The starting design was a 64-residue helical minibinder set against a phage tail assembly protein from Desulfovibrionaceae, or possibly one domain of that protein.

Target sequence: MEKKQVKLLEPIIVGGEELTEITIRRSTVGDEEDAMEMAIRLKRPKNSVTVEVCMFSKLTRLPYDAIRSLYGPDYTALREALNELNAPEGEDPTMTPETDGMPERSLED

Starting binder sequence: SREVYRRFARLLLELARAAGIPVDESQPEAIAAMVEEIQQRGPREGRHISPAELADEIFRRLRA

Backbone model:
Amino acid sequence: MEKKQVKLLEPIIVGGEELTEITIRRSTVGDEEDAMEMAIRLKRPKNSVTVEVCMFSKLTRLPYDAIRSLYGPDYTALREALNELNAPEGEDPTMTPETDGMPERSLED
Amino acid sequence: SREVYRRFARLLLELARAAGIPVDESQPEAIAAMVEEIQQRGPREGRHISPAELADEIFRRLRA
Repeated sequence: MEKKQVKLLEPIIVGGEELTEITIRRSTVGDEEDAMEMAIRLKRPKNSVTVEVCMFSKLTRLPYDAIRSLYGPDYTALREALNELNAPEGEDPTMTPETDGMPERSLED
Repeated sequence: SREVYRRFARLLLELARAAGIPVDESQPEAIAAMVEEIQQRGPREGRHISPAELADEIFRRLRA
């Protein structure tokens, strides 16, 4: 299972300890289901932000409120890290040169 | 497979109801079809659709 470390511009306090870095792991379908279940049961507004904070809380093993306390740019960095973990690894546009050319016309049809 | 889309649809319906969106028992099948459509779009664009994005898009459609 792959992970990424996200260095925080603004440290957060968790359990009395200051954190300057967060580790986030790749998600599975089960994690996504669990995050939606958590969002349903929380006494918080039910919106996409709540779902996302639940997702990050699960994948970082940090409390929901700790994730909510992140400085906005750090939260964005966390989202970008997860997006990178969920993207095909090492696939910087190799689908064209190494896949017998591109039948892009058929994809559009 | 399709059972995954149905599970997401049920969770999204529960979340929508908890959010106060007026769903008149929209059938889970209709929401599952939307989930399938949205989630198949992501791989074609080289990215994964998060549950947050999914919820945002589904809520937008339910409110329209």

All structures and binding outcomes were computed rather than measured, with designs compared by a model's scoring of the interface. The binder's first helix lay along a target helix, with Phe8, Leu11, Leu12 and Leu15 covering a nonpolar strip formed by target Met36, Ala39 and Ile40. Binder Arg7 formed a salt bridge with target Glu33, and His48, in a binder loop, hydrogen-bonded to target Glu32. Pro51 and Ala52, at the start of the binder's third helix, extended the interface to the target helix running through Ser48 and Met55. Each trial altered the best design so far, termed the parent.

Trial 1 made the substitution L15M in the first helix, where Leu15 had rested against target Ala39, Ile40 and Lys46. Predicted binding was greatly reduced, and the variant could not be placed reliably on the target. Methionine is also hydrophobic, but it is unbranched and more flexible, so the site may have depended on the shape of leucine.

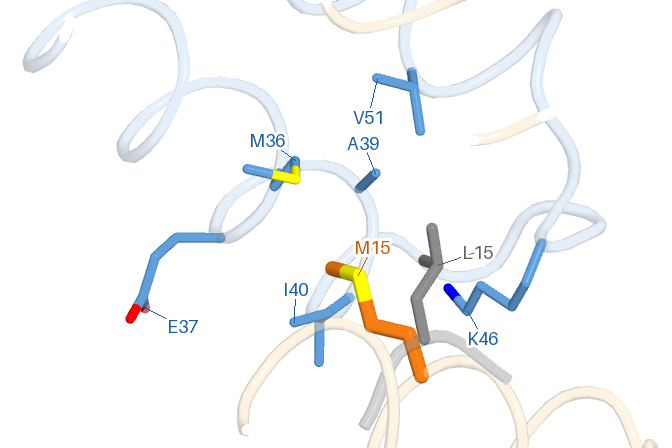
L15M is overlaid on the parent's pose, with the old side chain gray, the new one orange and target residues, including Ala39, Ile40 and Lys46, blue. Throughout, dashed lines are the polar contacts of just the one model drawn; some don't hold up in repeat predictions, and the text doesn't count them.

Trial 2 combined H48A and P51A. His48 had touched target Asn86 besides bonding to Glu32, while Pro51 had nestled among target Glu32, Met36, Val51 and Met55. The variant was expected to be a much weaker binder, and no dependable pose emerged. Alanine offers neither a side-chain hydrogen bond nor proline's rigid ring, and either loss could have been responsible.

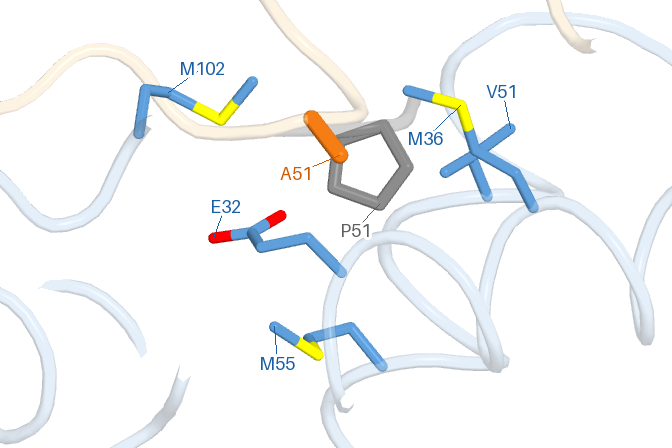
P51A is shown with target Glu32, Met36, Val51 and Met55.

In trial 3, S50I replaced a loop serine that had no consistent contact with the target. The substitution was expected to hurt badly, and the binding position became uncertain. Direct contacts did not explain this. A serine just ahead of a helix often caps it, however, and isoleucine could not have done so for the binder's third helix.

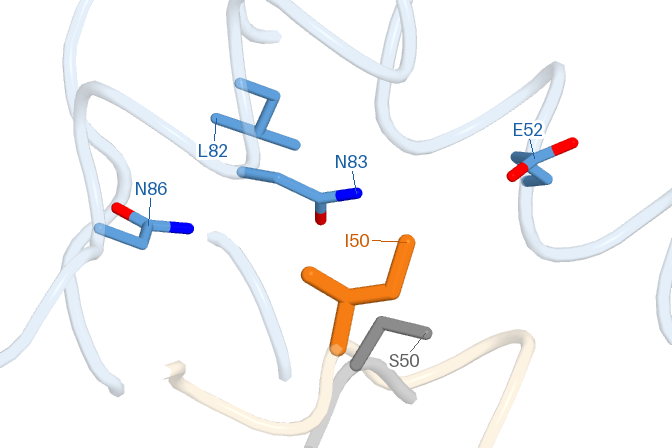
S50I is shown near target Glu52, Leu82, Asn83 and Asn86.

Trial 4 tested L15V at the leucine facing target Ala39, Ile40 and Lys46. By the score, the variant was far inferior to the parent, and its contacts could not be assigned. Valine is shorter than leucine and less suited to helices, so it may have both fallen short of the target and unsettled the first helix.

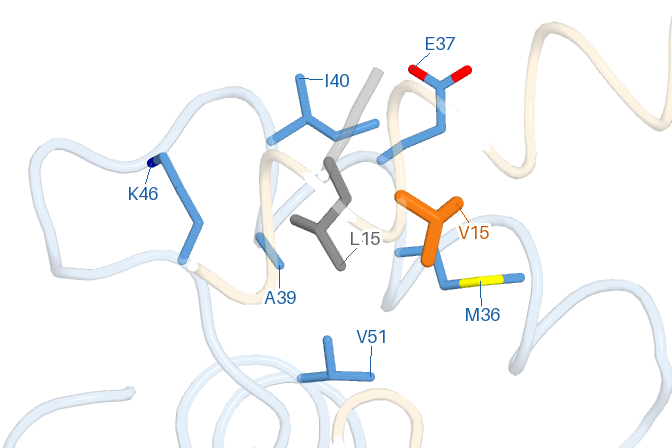
L15V is overlaid on the parent's pose beside target Ala39, Ile40 and Lys46.

Trial 5 paired H48N with A52T. The loop histidine had engaged target Glu32 and Asn86, and Ala52 had sat against target Ser48 and Glu52. Predicted binding was sharply reduced, with no well-defined complex. Asparagine might not reproduce histidine's hydrogen-bond geometry, and branched threonine might crowd a space fitted to a methyl group, but the effects were not separated.

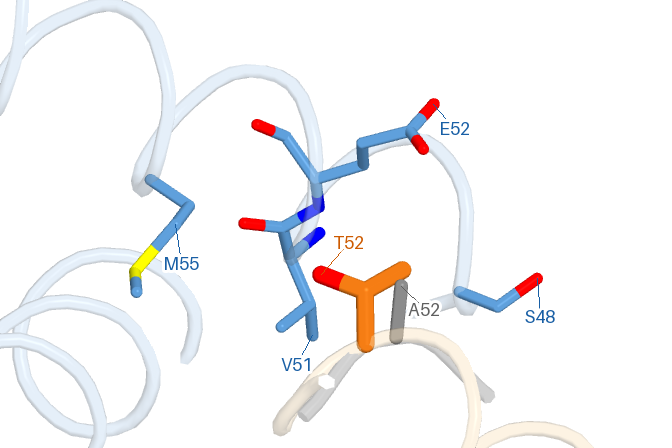
A52T is overlaid on the parent's pose beside target Ser48, Val51 and Glu52.

Trial 6 introduced F8R and P51L. Both original residues had touched target Glu32 and Met36, with Phe8 also reaching target Glu33 and Pro51 reaching target Val51 and Met55. The pair was expected to hurt severely and gave no trustworthy pose. Although arginine could complement the nearby glutamates, that presumably did not make up for removing the two rings beside target Met36.

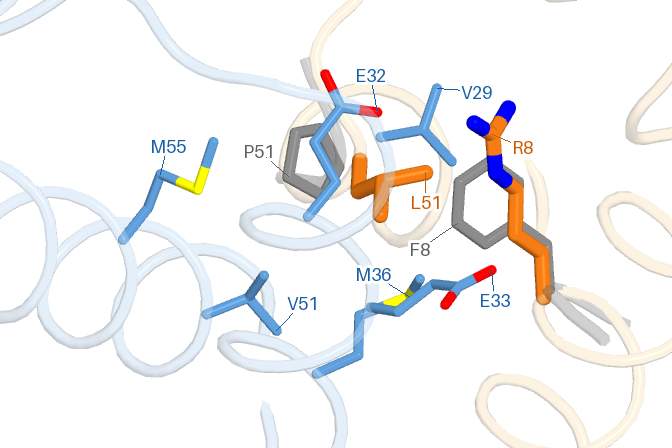
F8R and P51L are overlaid on the parent's pose around target Glu32, Glu33, Met36 and Met55.

Trial 7 placed F8Q and A19D in the first helix, where Phe8 had covered target Glu32, Glu33 and Met36, and Ala19 had met target Lys46. This variant was expected to be a weaker binder. Its pose shifted, Gln8 touched only target Glu33, and binder Leu11 lost target Ile40. Asp19 stayed against target Lys46 and hydrogen-bonded to its backbone, a gain that probably failed to offset the lost nonpolar packing.

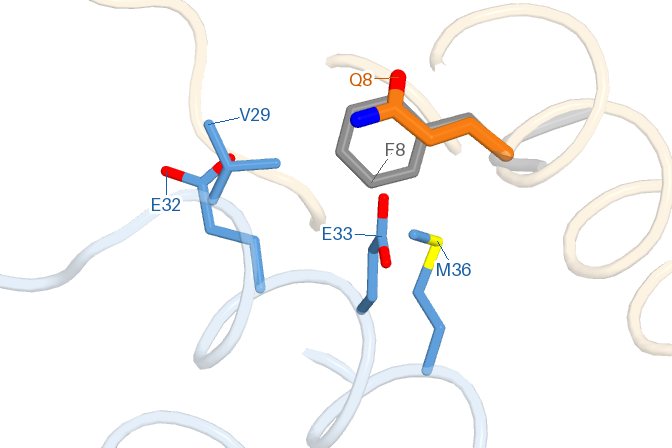
F8Q is shown with target Val29, Glu32, Glu33 and Met36.

Trial 8 changed the third helix through A52I and D56L. Ala52 had adjoined target Ser48 and Glu52, whereas Asp56 had only grazed Ser48. The result was far inferior by the score, and its placement was unresolved. Isoleucine may have been too bulky for the close approach of the helices, although replacing the aspartate with a hydrophobic residue could also have contributed.

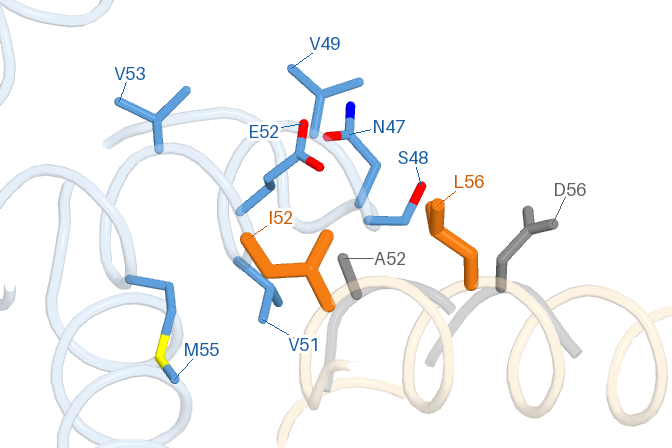
A52I and D56L are overlaid on the parent's pose near target Ser48, Val51 and Glu52.

In trial 9, F8Y added a hydroxyl to the ring lying over target Glu32, Glu33 and Met36. Predicted binding was improved, and the variant became the parent. Tyr8 kept the packing against target Glu33 and Met36, reached Val29 and hydrogen-bonded to Glu32, while binder Ala52 gained contact with target Val51. Tyrosine likely suited this boundary between nonpolar and acidic surface because it offered the carboxylate a donor without giving up the ring.

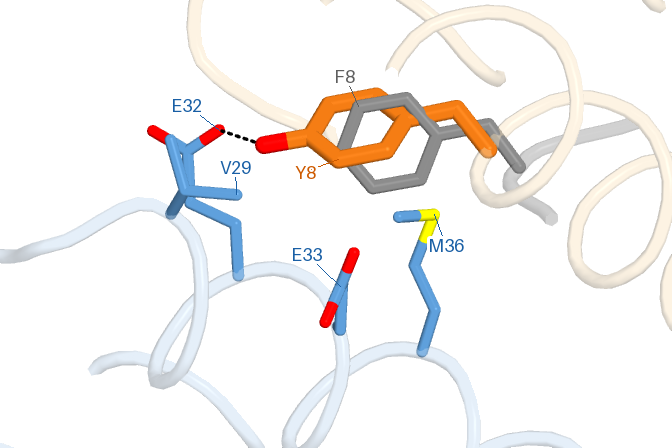
F8Y is shown with target Val29, Glu32, Glu33 and Met36.

Trial 10 added R7H and A55W to the Tyr8 parent. Arg7 had formed the salt bridge with target Glu33, and Ala55, in the third helix, had lightly brushed target Val51. The variant was expected to be a far weaker binder and had no reliable docking position. Histidine, shorter and mostly uncharged, would be a poor replacement in the salt bridge, and tryptophan may not have fitted between the proteins.

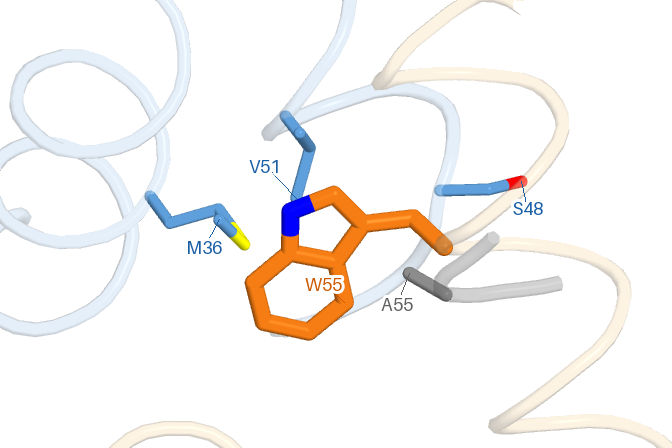
A55W is overlaid on the parent's pose near target Met36, Ser48 and Val51.

Trial 11 combined L15F, at the leucine against target Ala39, Ile40 and Lys46, with H48P, at the histidine against target Glu32 and Asn86. Together they were expected to hurt greatly, and no new contacts could be established. Phenylalanine may have overfilled the leucine site, while proline would remove the hydrogen-bond donor and constrain the loop.

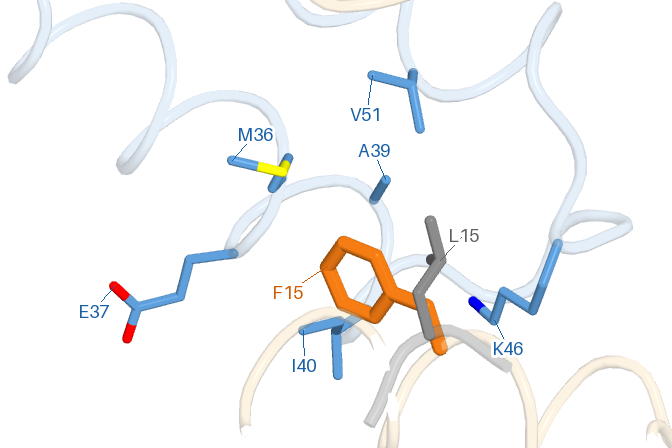
L15F is overlaid on the parent's pose beside target Ala39, Ile40 and Lys46.

Trial 12 made P43A in the second helix and E57R in the third, where neither original residue had touched the target consistently. The variant was superior by the score, and both substitutions were carried forward. The pose shifted, but neither new residue made a lasting contact that would explain the gain. Removing proline may have eased the helix, or the charge reversal may have suited the acidic target at a distance.

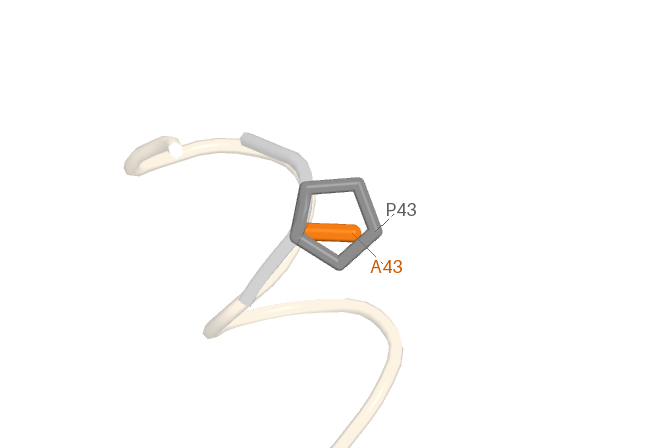
P43A is shown with the earlier binder overlaid on the variant's pose and no target residue near enough to draw.

Trial 13 shortened two first-helix side chains with Y8A and L11A. Tyr8 had engaged target Val29, Glu32, Glu33 and Met36, and Leu11 had lain across target Glu33, Met36, Glu37 and Ile40. Predicted binding was steeply reduced, leaving no credible pose. The likely cause was the loss of much of the packing around target Met36, along with the tyrosine hydrogen bond, though each residue's share was unknown.

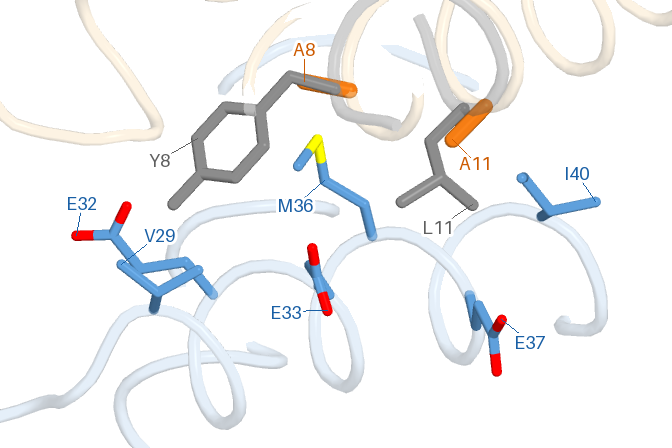
Y8A and L11A are overlaid on the parent's pose along target Glu32, Glu33, Met36 and Ile40.

Trial 14 joined E45F to H48K. Glu45, in the second helix, had no regular partner on the target, while His48 had met target Glu32 and Asn86. A much weaker binder was expected from this pair, and its orientation was uncertain. Lysine's positive charge may have been no substitute for the shape of histidine, or an exposed phenylalanine may have disturbed the approach to the loop.

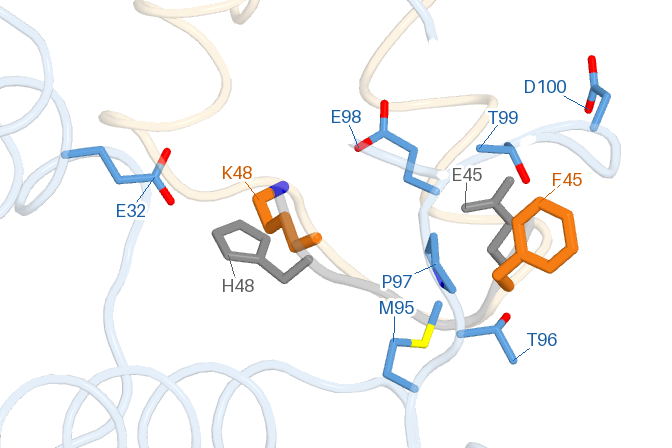
E45F and H48K are shown with target Glu32 and the stretch from Met95 to Asp100.

Trial 15 tested E37M and A52Y. Binder Glu37, in the second helix, had made no persistent contact, whereas Ala52 had fitted against target Ser48, Val51 and Glu52. The variant was markedly inferior by the score and could not be positioned with confidence. Crowding at binder position 52 would fit the threonine, isoleucine and tyrosine results alike, although each came with another substitution.

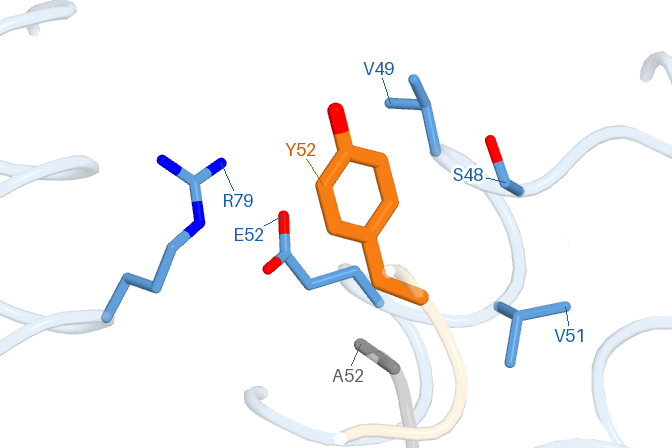
A52Y is shown with target Ser48, Val51, Glu52 and Arg79.

Trial 16 introduced L15R and E45R. In this parent, Leu15 had touched target Met36, Ala39, Ile40 and Lys46, and Glu45 had lacked a stable contact. Predicted binding was heavily reduced, and the complex was poorly defined. Any general attraction to the acidic target was probably outweighed by placing a charge on the nonpolar strip beside target Lys46, though E45R was not tested alone.

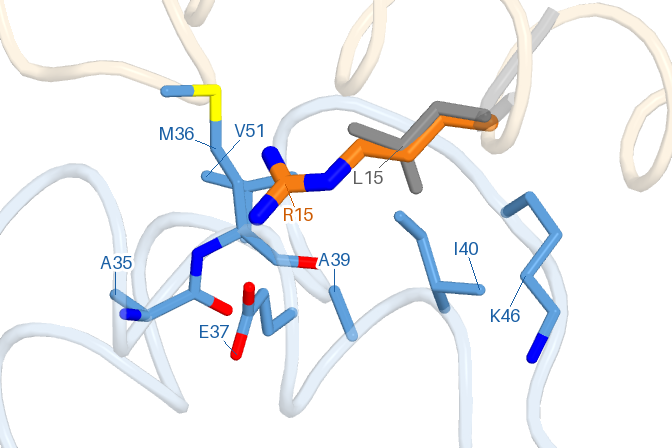
L15R is overlaid on the parent's pose beside target Met36, Ala39, Ile40 and Lys46.

Trial 17 made E37K and I38L at adjacent second-helix positions, neither of which had held a steady contact with the target. The pair was expected to help and was retained. Lys37 found no regular partner, and Leu38 only skimmed target Glu108. The pose shifted, so that binder Pro51 and Ala52 left target Val51, and binder Arg7 lost its packing against target Glu33 but kept the salt bridge. These contacts did not account for the gain, which may have reflected charge complementarity or repacking within the binder.

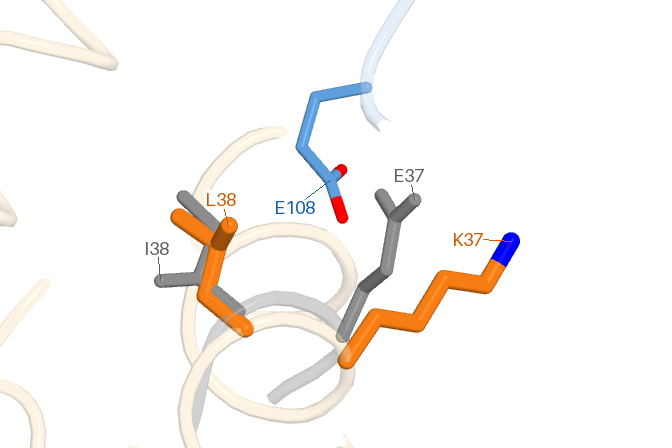
E37K and I38L are shown near target Glu108, with the earlier binder overlaid on the variant's pose.

The best design overall came from trial 17 and carried F8Y, E37K, I38L, P43A and E57R. It was expected to be a far stronger binder than the starting design. Its confidently modelled interface preserved most of the original contacts and also placed binder Arg41 against target Leu107.

Final binder sequence: SREVYRRYARLLLELARAAGIPVDESQPEAIAAMVEKLQQRGAREGRHISPAELADRIFRRLRA

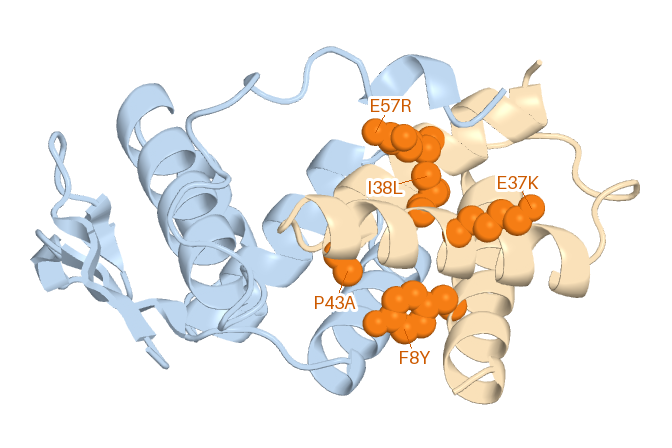
The final complex is shown with the target pale blue, the binder pale orange and side chains that differ from the start as orange spheres.

Taken together, the predictions favored a binder that covered the target's Met36, Ala39 and Ile40 with closely fitted nonpolar side chains and supplied polar partners to the neighboring Glu32 and Glu33. The clearest preferences, supported by single substitutions, were for tyrosine at binder position 8, combining a ring with a hydrogen-bond donor, leucine over methionine or valine at 15, and serine over isoleucine at 50. The favored designs also kept Leu11 and Leu12 on the nonpolar strip, Arg7 for the salt bridge, His48 for its hydrogen bond, and compact Pro51 and Ala52 where the third helix met the target. Support for these came only from modelled contacts and paired substitutions.

Away from the main interface, the predictions favored pairs that included a change from glutamate to a basic residue at binder position 37 or 57, plausibly because the target is acidic. They disfavored variants that put such charges at binder positions 8, 15 or 48, stripped the main contact residues to alanine, or added bulk at positions 52 and 55.